The target was a bacterial cupin domain-containing protein. Its site was a patch of strands and adjoining loops, with charged side chains beside exposed prolines and threonines.

Target sequence: MMNRREVCSLLPLLALTKSWAANDQTLSSRTWPFDELQAKTSGGHTTRPVVNGKISTGEHVEVHETTLDPGEMPHAPHKHAHSEFWLIREGTVELTINGQTHRLGPGGVGLATGNDHHGIKNVGTTPANYFVVAIGNME

Starting antibody Fv: VH: QVQLQESGPGLVKPSQTLSLTCSFSGFSLNTDNMAVGWIRQPSGKGLEWLAYISHDDFKFYNPSLKSRLTISKDTSKNQVSLKITSVTAADTAVYFCARFETRGVDYWGQGTLVTVSS VL: DIQMTQSTSSLSASVGDRVTITCRASQRIRNYLAWYQQKPGKAVKLLIYYASKLQSGVPSRFSGSGSGTDYTLTISSLQQEDFATYFCQQNYREPLTFGQGTKLEIK

Predicted starting complex, target first:
């Protein structure tokens, strides 16, 4: 049988625990070797999620790696509130931002800020590989 | 019909620049997912990719030779050219022009022999 | 760089034989693998792409198989015109690289 102190501590803690579990989890420091990244293949592309959560300063961050077959797009061009970087590792892509096209090879970087219409397409002869880093409100 | 034809000097002296031209017909280099470039084969040896170029002037070079290679195109003439500087006997080979696309190298020229000799 | 290895440099065979030629990549290439036929005095010919797909105009006796790092070219019933050198090639990543070739000779 719990004493009054234990009951009072338990009730506020349970309410705080529900609130903490419902609100967030801050990402811990770690590394992701390539062979630990789980591939999800759909049509002409493969996505490898890395992280999706809040960092210690409160920003929401989503990172994934994409392998995109020649001539393919991962999805139709779209827009959203958060910003995205593309970090091109291999191949040649066409990045479209607000109707303007930009061709990027290995080492190229693109940024679409919030609410930019954007899309990416593999315009090379070999698979393209790039990281996507999304920052900000995801919904 | 897609055709590619190489043109080159036949003989080149050591330390000079080797210049090759590919003239192609039956297609234009004007679409994504396609490139035109060069592959060589020393006598009795395997094939070595050298370089290719896309219609929007993206250039890819074999890293082992990159400092000596220059690829260029003349879209109006349907031509792609390769220069190899500071040649040695190791550059003696048959040089192929080829079309590169998503399936691989789908059309090849017949090749032109280049001999590097004093 | 991705190394492509054809461990057999030459094979002897007779017309009508089933012939298998092997190719190994130094890393996974996700079936971005092509096979070529080379004959003296003739343009090199693409036979198989994406490891197993037959190029238009290539006889159905040619087939490709494999995945990951290990790939094969098979000729189901060898014809007189099939005596040639065969190369594999990866188009997964630049620099594009070829196997050393396998010469198929008349027994």
């Amino acid at each position: 049988m719990m004493n009054r102190r234990e009951v009072c501590s338990l009730l506020p803690l349970l309410a705080l625990t529900k609130s903490w579990a419902a609100n967030d989890q801050t990402l811990s420091s770690r590394t992701w070797p390539f062979d630990e990244l789980q591939a999800k293949t759909s049509g002409g592309h493969t996505t490898r999620p890395v992280v999706n959560g809040k960092i210690s300063t409160g920003e929401h961050v989503e990172v994934h790696e994409t392998t995109l077959d020649p001539g393919e797009m991962p999805h139709a061009p779209h827009k959203h509130a958060h910003s995205e970087f593309w970090l091109i590792r291999e191949g040649t892509v066409e990045l479209t931002i607000n109707g303007q096209t930009h061709r990027l090879g290995p080492g190229g970087v693109g940024l679409a800020t919030g609410n930019d219409h954007h899309g990416i397409k593999n315009v090379g002869t070999t698979p393209a590989n790039y990281f996507v880093v999304a920052i900000g409100n995801m919904e | 019909q897609v055709q590619l034809q190489e043109s080159g000097p036949g003989l080149v002296k050591p330390s000079q620049t080797l210049s090759l031209t590919c003239s192609f017909s039956g297609f234009s280099l004007n679409t994504d997912n396609m490139a035109v470039g060069w592959i060589r084969q020393p006598s009795g040896k395997g094939l070595e990719w050298l370089a290719y170029i896309s219609h929007d002037d993206f250039k890819f070079y074999n890293p082992s030779l990159k400092s000596r290679l220059t690829i260029s195109k003349d879209t109006s003439k349907n031509q792609v050219s390769l220069k190899i500087t500071s040649v040695t006997a190791a550059d003696t080979a048959v040089y192929f022009c080829a079309r590169f696309e998503t399936r691989g190298v789908d059309y090849w020229g017949q090749g032109t022999l280049v001999t590097v000799s004093s | 760089d991705i190394q492509m290895t054809q461990s057999t440099s030459s094979l002897s065979a007779s017309v009508g034989d089933r012939v298998t030629i092997t190719c190994r990549a130094s890393q996974r290439i996700r079936n971005y693998l092509a096979w070529y036929q080379q004959k003296p005095g003739k343009a090199v010919k693409l036979l198989i792409y994406y490891a197993s797909k037959l190029q238009s105009g290539v006889p159905s006796r040619f087939s490709g198989s494999g995945s990951g790092t290990d790939y094969t070219l098979t000729i189901s019933s060898l014809q007189q015109e099939d005596f040639a050198t065969y190369f594999c090639q990866q188009n997964y990543r630049e620099p594009l690289t070829f196997g050393q070739g396998t010469k198929l000779e008349i027994k």

With each chain numbered sequentially, the site included the target loops at Asp69–Gly71 and Val123–Pro127 and the strand residues Glu90, Glu94, Arg103 and Lys121. All structures and binding outcomes here were predicted, and none was checked by experiment. Each step was compared with the reference, the best design up to that point.

## Step 1: heavy Asp32Trp

In CDR-H1, heavy Asp32 formed a salt bridge with target Arg103 and touched Val123, close to the like-charged target Glu94. Scored Asp32Trp. Verdict: a large predicted loss. The complex could not be placed reliably. Losing the charge and adding a bulky ring may both have hurt.

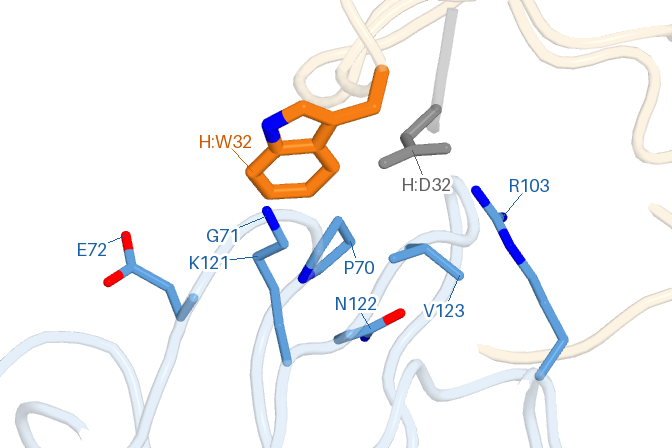
Heavy Asp32Trp, with the old side chain gray, the new one orange and target residues, including Arg103, Lys121 and Val123, blue. Each close-up shows one of several predicted models, with close polar atoms joined by dashes; the text counts only contacts that most of the models share.

## Step 2: heavy Tyr52Arg and Phe58Tyr

In CDR-H2, heavy Tyr52 hydrogen-bonded to target Thr125, and heavy Phe58 lay against target Thr92 and Arg103–Gly105. Under both changes, predicted binding was about the same, and the reference stayed. Arginine kept the Thr125 bond. Tyrosine bonded to the Gly105 backbone but packed only there, while heavy Phe60 lost target Pro106 and light Glu94 lost its bond to target Thr126. Gains and losses may have cancelled.

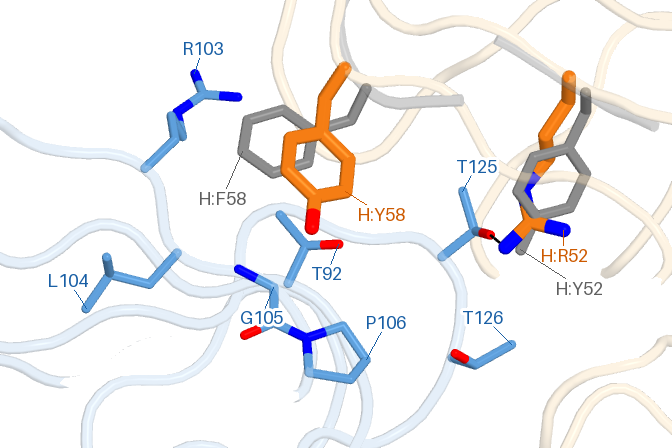
Heavy Tyr52Arg and Phe58Tyr with target Thr92, Arg103, Gly105 and Thr125.

## Step 3: heavy Asp56Gln and light Tyr32Leu

Heavy Asp56 in CDR-H2 made a salt bridge with target Arg103. Light Tyr32 in CDR-L1 hydrogen-bonded to target Asp69 and rested on Pro70 and Pro127. Annotation for the binder: the pair made predicted binding far worse. No dependable pose emerged. Either the missing charge or the missing aromatic ring could have been responsible.

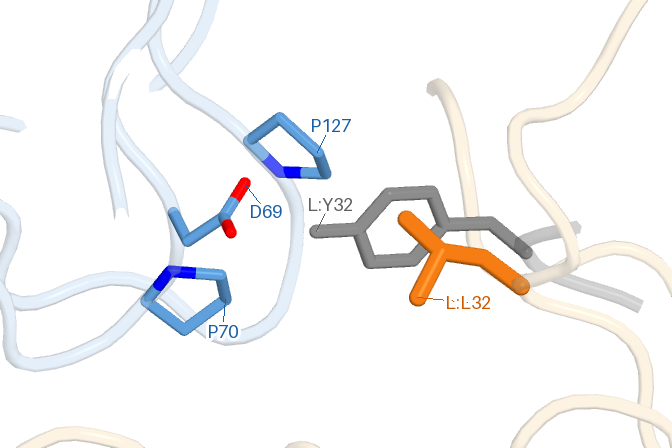
Light Tyr32Leu with target Asp69, Pro70 and Pro127.

## Step 4: light Tyr32Pro

Proline replaced the same tyrosine, which spanned target Asp69, Pro70 and Pro127. Once it was in the sequence, predicted affinity was far lower. Only the Pro127 contact survived, and heavy Phe60 left target Pro106. Proline probably lacked the reach to cover this patch, and it had no hydroxyl for Asp69.

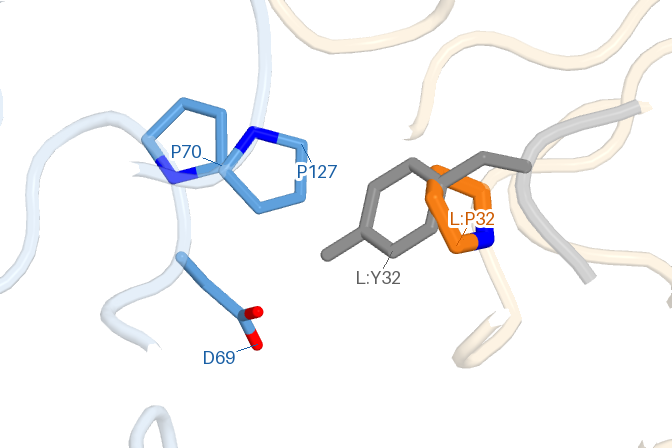
Light Tyr32Pro with target Asp69, Pro70 and Pro127.

## Step 5: heavy Asp56Lys

This change reversed the charge of the aspartate paired with target Arg103. Scored Asp56Lys. Verdict: a large predicted loss. The binding geometry became uncertain, plausibly because attraction to the arginine had turned into repulsion.

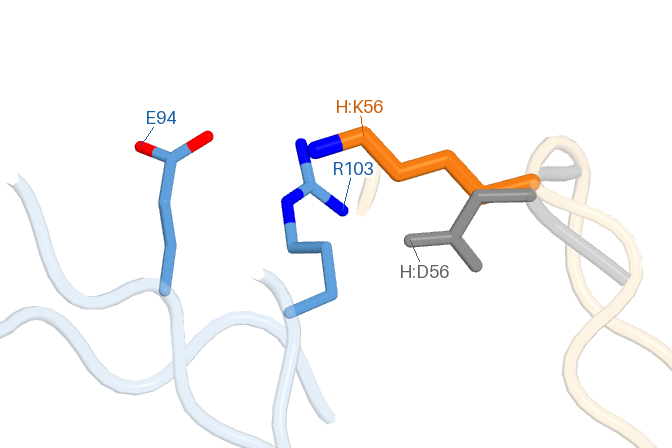
Heavy Asp56Lys, laid onto the earlier design's pose, with target Glu94 and Arg103.

## Step 6: heavy Thr102Pro

In CDR-H3, heavy Thr102 touched target Pro70. Under Thr102Pro, modelled binding was better, and the variant became the reference. Proline kept that contact and added target Thr125. Its compact ring likely fitted between the two target loops and may also have stiffened CDR-H3.

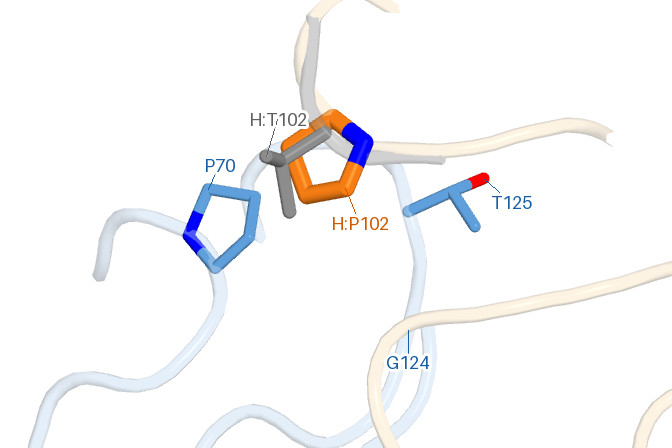
Heavy Thr102Pro with target Pro70, Gly124 and Thr125.

## Step 7: heavy Asp32Glu

The aspartate facing target Arg103 and Val123 was lengthened by one carbon. Annotation: Asp32Glu made predicted binding worse. Glutamate still touched Val123 and sat near target Glu94, but its salt bridge went to Lys121 instead of Arg103. Charge alone seemed insufficient, with the shorter acid better placed for the arginine.

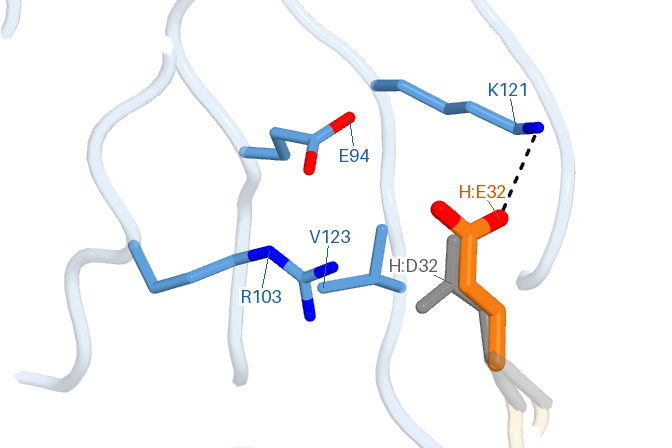
Heavy Asp32Glu with target Glu94, Arg103, Lys121 and Val123.

## Step 8: heavy Asn33Met

Heavy Asn33 in CDR-H1 hydrogen-bonded to the backbone of target Asn122 and Gly124, and held Val123 through packing and a backbone-to-backbone bond. Once methionine was in place, computed affinity was essentially unchanged, so asparagine stayed. Methionine kept the Val123 backbone bond and lay against target Pro70, Gly71, Val123 and Gly124. Broader packing apparently made up for the lost side-chain bonds.

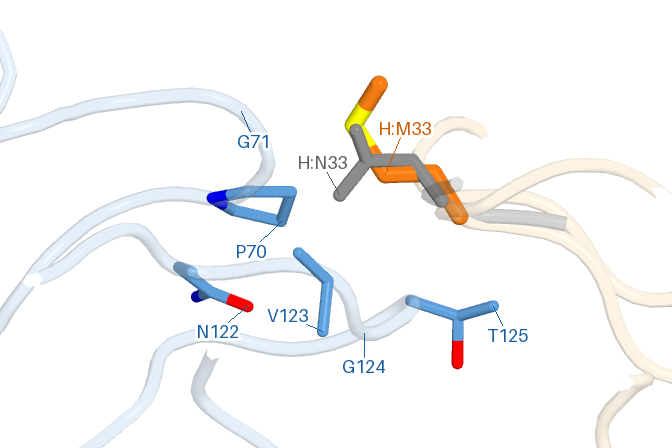
Heavy Asn33Met with target Pro70, Gly71 and Asn122–Thr125.

## Step 9: light Asn91Asp

In CDR-L3, light Asn91 only grazed target Thr125, Thr126 and Pro127. Scored Asn91Asp. Verdict: a predicted loss. Aspartate brushed the same residues just as lightly, so the contacts did not explain the result.

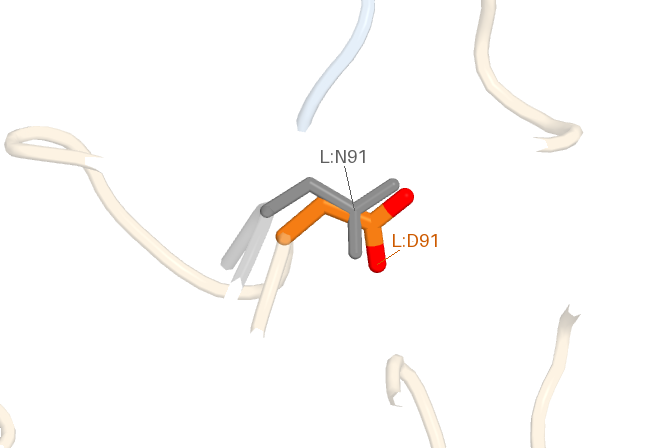
Light Asn91Asp, with no target residue close enough to be drawn.

## Step 10: heavy Ser54Phe

Heavy Ser54 in CDR-H2 had no consistent contact with the target. Under Ser54Phe, predicted binding improved, and the change joined the reference. The ring settled against target Gly124 and Thr125. Glycine leaves its backbone exposed, which probably offered a flat surface that serine had been too small to cover.

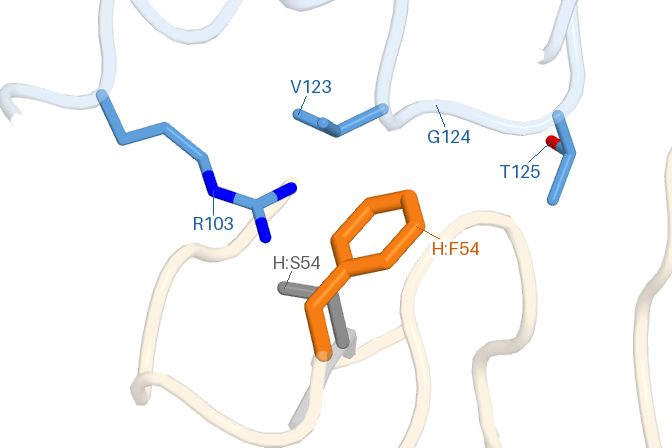
Heavy Ser54Phe with target Arg103, Val123, Gly124 and Thr125.

## Step 11: heavy Phe60Val and Glu101Thr

Heavy Phe60 in CDR-H2 leaned on target Pro106, and heavy Glu101 in CDR-H3 scarcely reached target Thr125. Annotation: together the changes made predicted binding better, and both were carried forward. Valine only skimmed target Thr92, and threonine remained marginal at Thr125. Packing was also lost between heavy Phe58 and target Gly105, and between light Glu94 and target Thr126. The contacts did not account for the gain, and neither change could be credited alone.

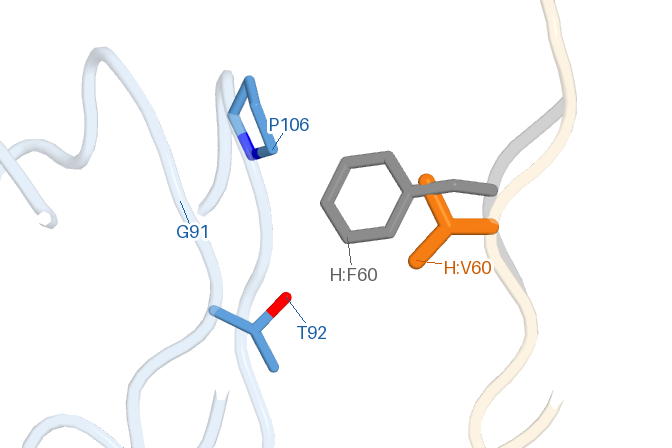
Heavy Phe60Val with target Gly91, Thr92 and Pro106.

## Step 12: heavy Asn33Val and light Glu94Phe

Heavy Asn33 bonded to the target's Asn122–Gly124 backbone, while light Glu94 in CDR-L3 now only brushed target Glu90–Thr92, Thr125 and Thr126. Once both changes were in, predicted affinity was far lower. No reliable arrangement of the complex was found. Valine may have supplied neither asparagine's bonds nor methionine's reach, but the phenylalanine could equally have been at fault.

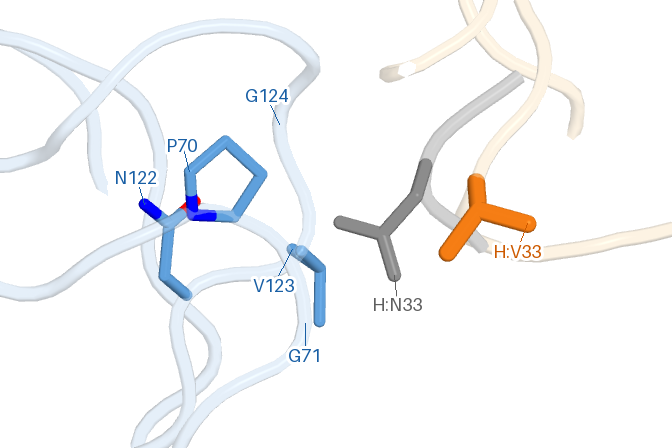
Heavy Asn33Val with target Pro70, Gly71 and Asn122–Gly124.

## Step 13: heavy Asn33Asp and Pro102Arg

Heavy Asn33 held that same backbone stretch, and heavy Pro102 sat against target Pro70 and Thr125. Scored the pair. Verdict: a large predicted loss. Aspartate lost the hydrogen bonds and hardly met the loop. Arginine touched Pro70 and bonded to its backbone, but gave up Thr125. Aspartate's lack of a side-chain donor was a plausible cause, though the two effects were not separated.

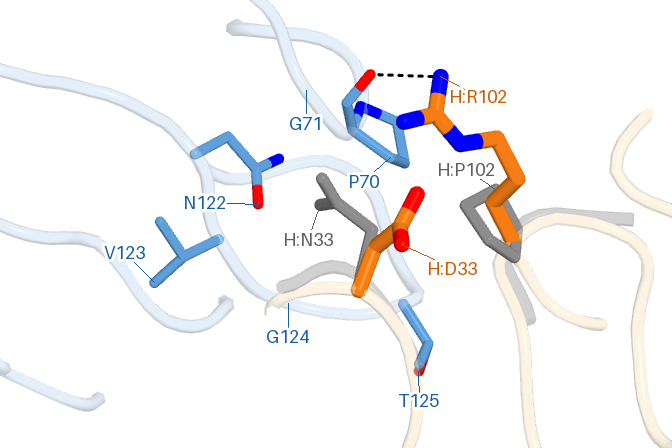
Heavy Asn33Asp and Pro102Arg with target Pro70, Gly71 and Asn122–Thr125.

## Step 14: heavy Val60Tyr

Heavy Val60 made only faint contact with target Thr92. Under Val60Tyr, modelled binding was about the same, and valine was retained. Tyrosine hydrogen-bonded to target Thr92 and the Gly91 backbone and reached Pro106, while heavy Phe58 and light Glu94 regained the packing lost in step 11. Extra contacts here seemed to add little.

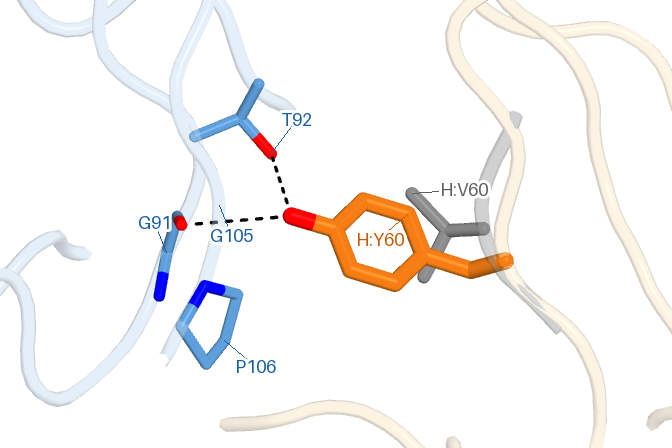
Heavy Val60Tyr with target Gly91, Thr92, Gly105 and Pro106.

## Step 15: light Arg93Lys

Light Arg93 in CDR-L3 lay against target Glu90 and formed a salt bridge with it. Once lysine was in the sequence, expected affinity was roughly unchanged, and the reference stood. Lysine kept the packing without the bridge, suggesting that this ion pair contributed little.

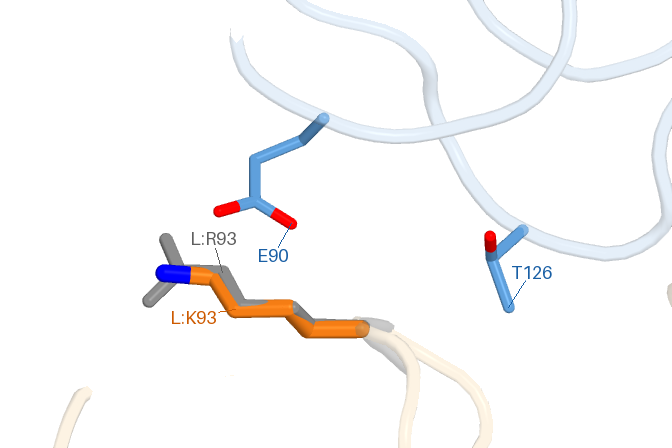
Light Arg93Lys with target Glu90 and Thr126.

## The best design and what the predictions favored

Final sequence: VH: QVQLQESGPGLVKPSQTLSLTCSFSGFSLNTDNMAVGWIRQPSGKGLEWLAYIFHDDFKVYNPSLKSRLTISKDTSKNQVSLKITSVTAADTAVYFCARFTPRGVDYWGQGTLVTVSS VL: DIQMTQSTSSLSASVGDRVTITCRASQRIRNYLAWYQQKPGKAVKLLIYYASKLQSGVPSRFSGSGSGTDYTLTISSLQQEDFATYFCQQNYREPLTFGQGTKLEIK

The best design carried heavy Ser54Phe, Phe60Val, Glu101Thr and Thr102Pro. Its predicted binding was far better than the start's, and its interface was modelled with confidence. In that model, heavy Asp32 bridged both target Arg103 and Lys121, light Arg30 paired with target Asp69, and light Asn91 bonded to the backbone of target Thr125.

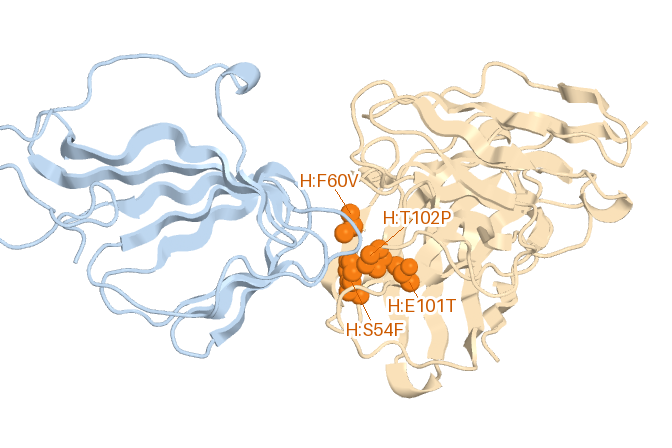
The whole final complex, target pale blue and binder pale orange, with side chains that differ from the start as orange spheres.

The predictions favored aspartates at heavy 32 and 56, facing target Arg103. Along the target's Asn122–Thr125 stretch, they favored a hydrogen-bond donor or a long, flexible nonpolar side chain at heavy 33, and an aromatic ring at heavy 54. Around target Pro70, they favored proline at heavy 102 and tyrosine at light 32. Heavy Val60 and Thr101 helped as a pair, while heavy 60 also accepted tyrosine and light 93 accepted lysine.

They disfavored a bulky ring or a longer acid at heavy 32, a positive charge at heavy 56, proline at light 32 and an acid at light 91. Valine or aspartate at heavy 33 and arginine at heavy 102 also warranted caution, though each was seen only alongside another change.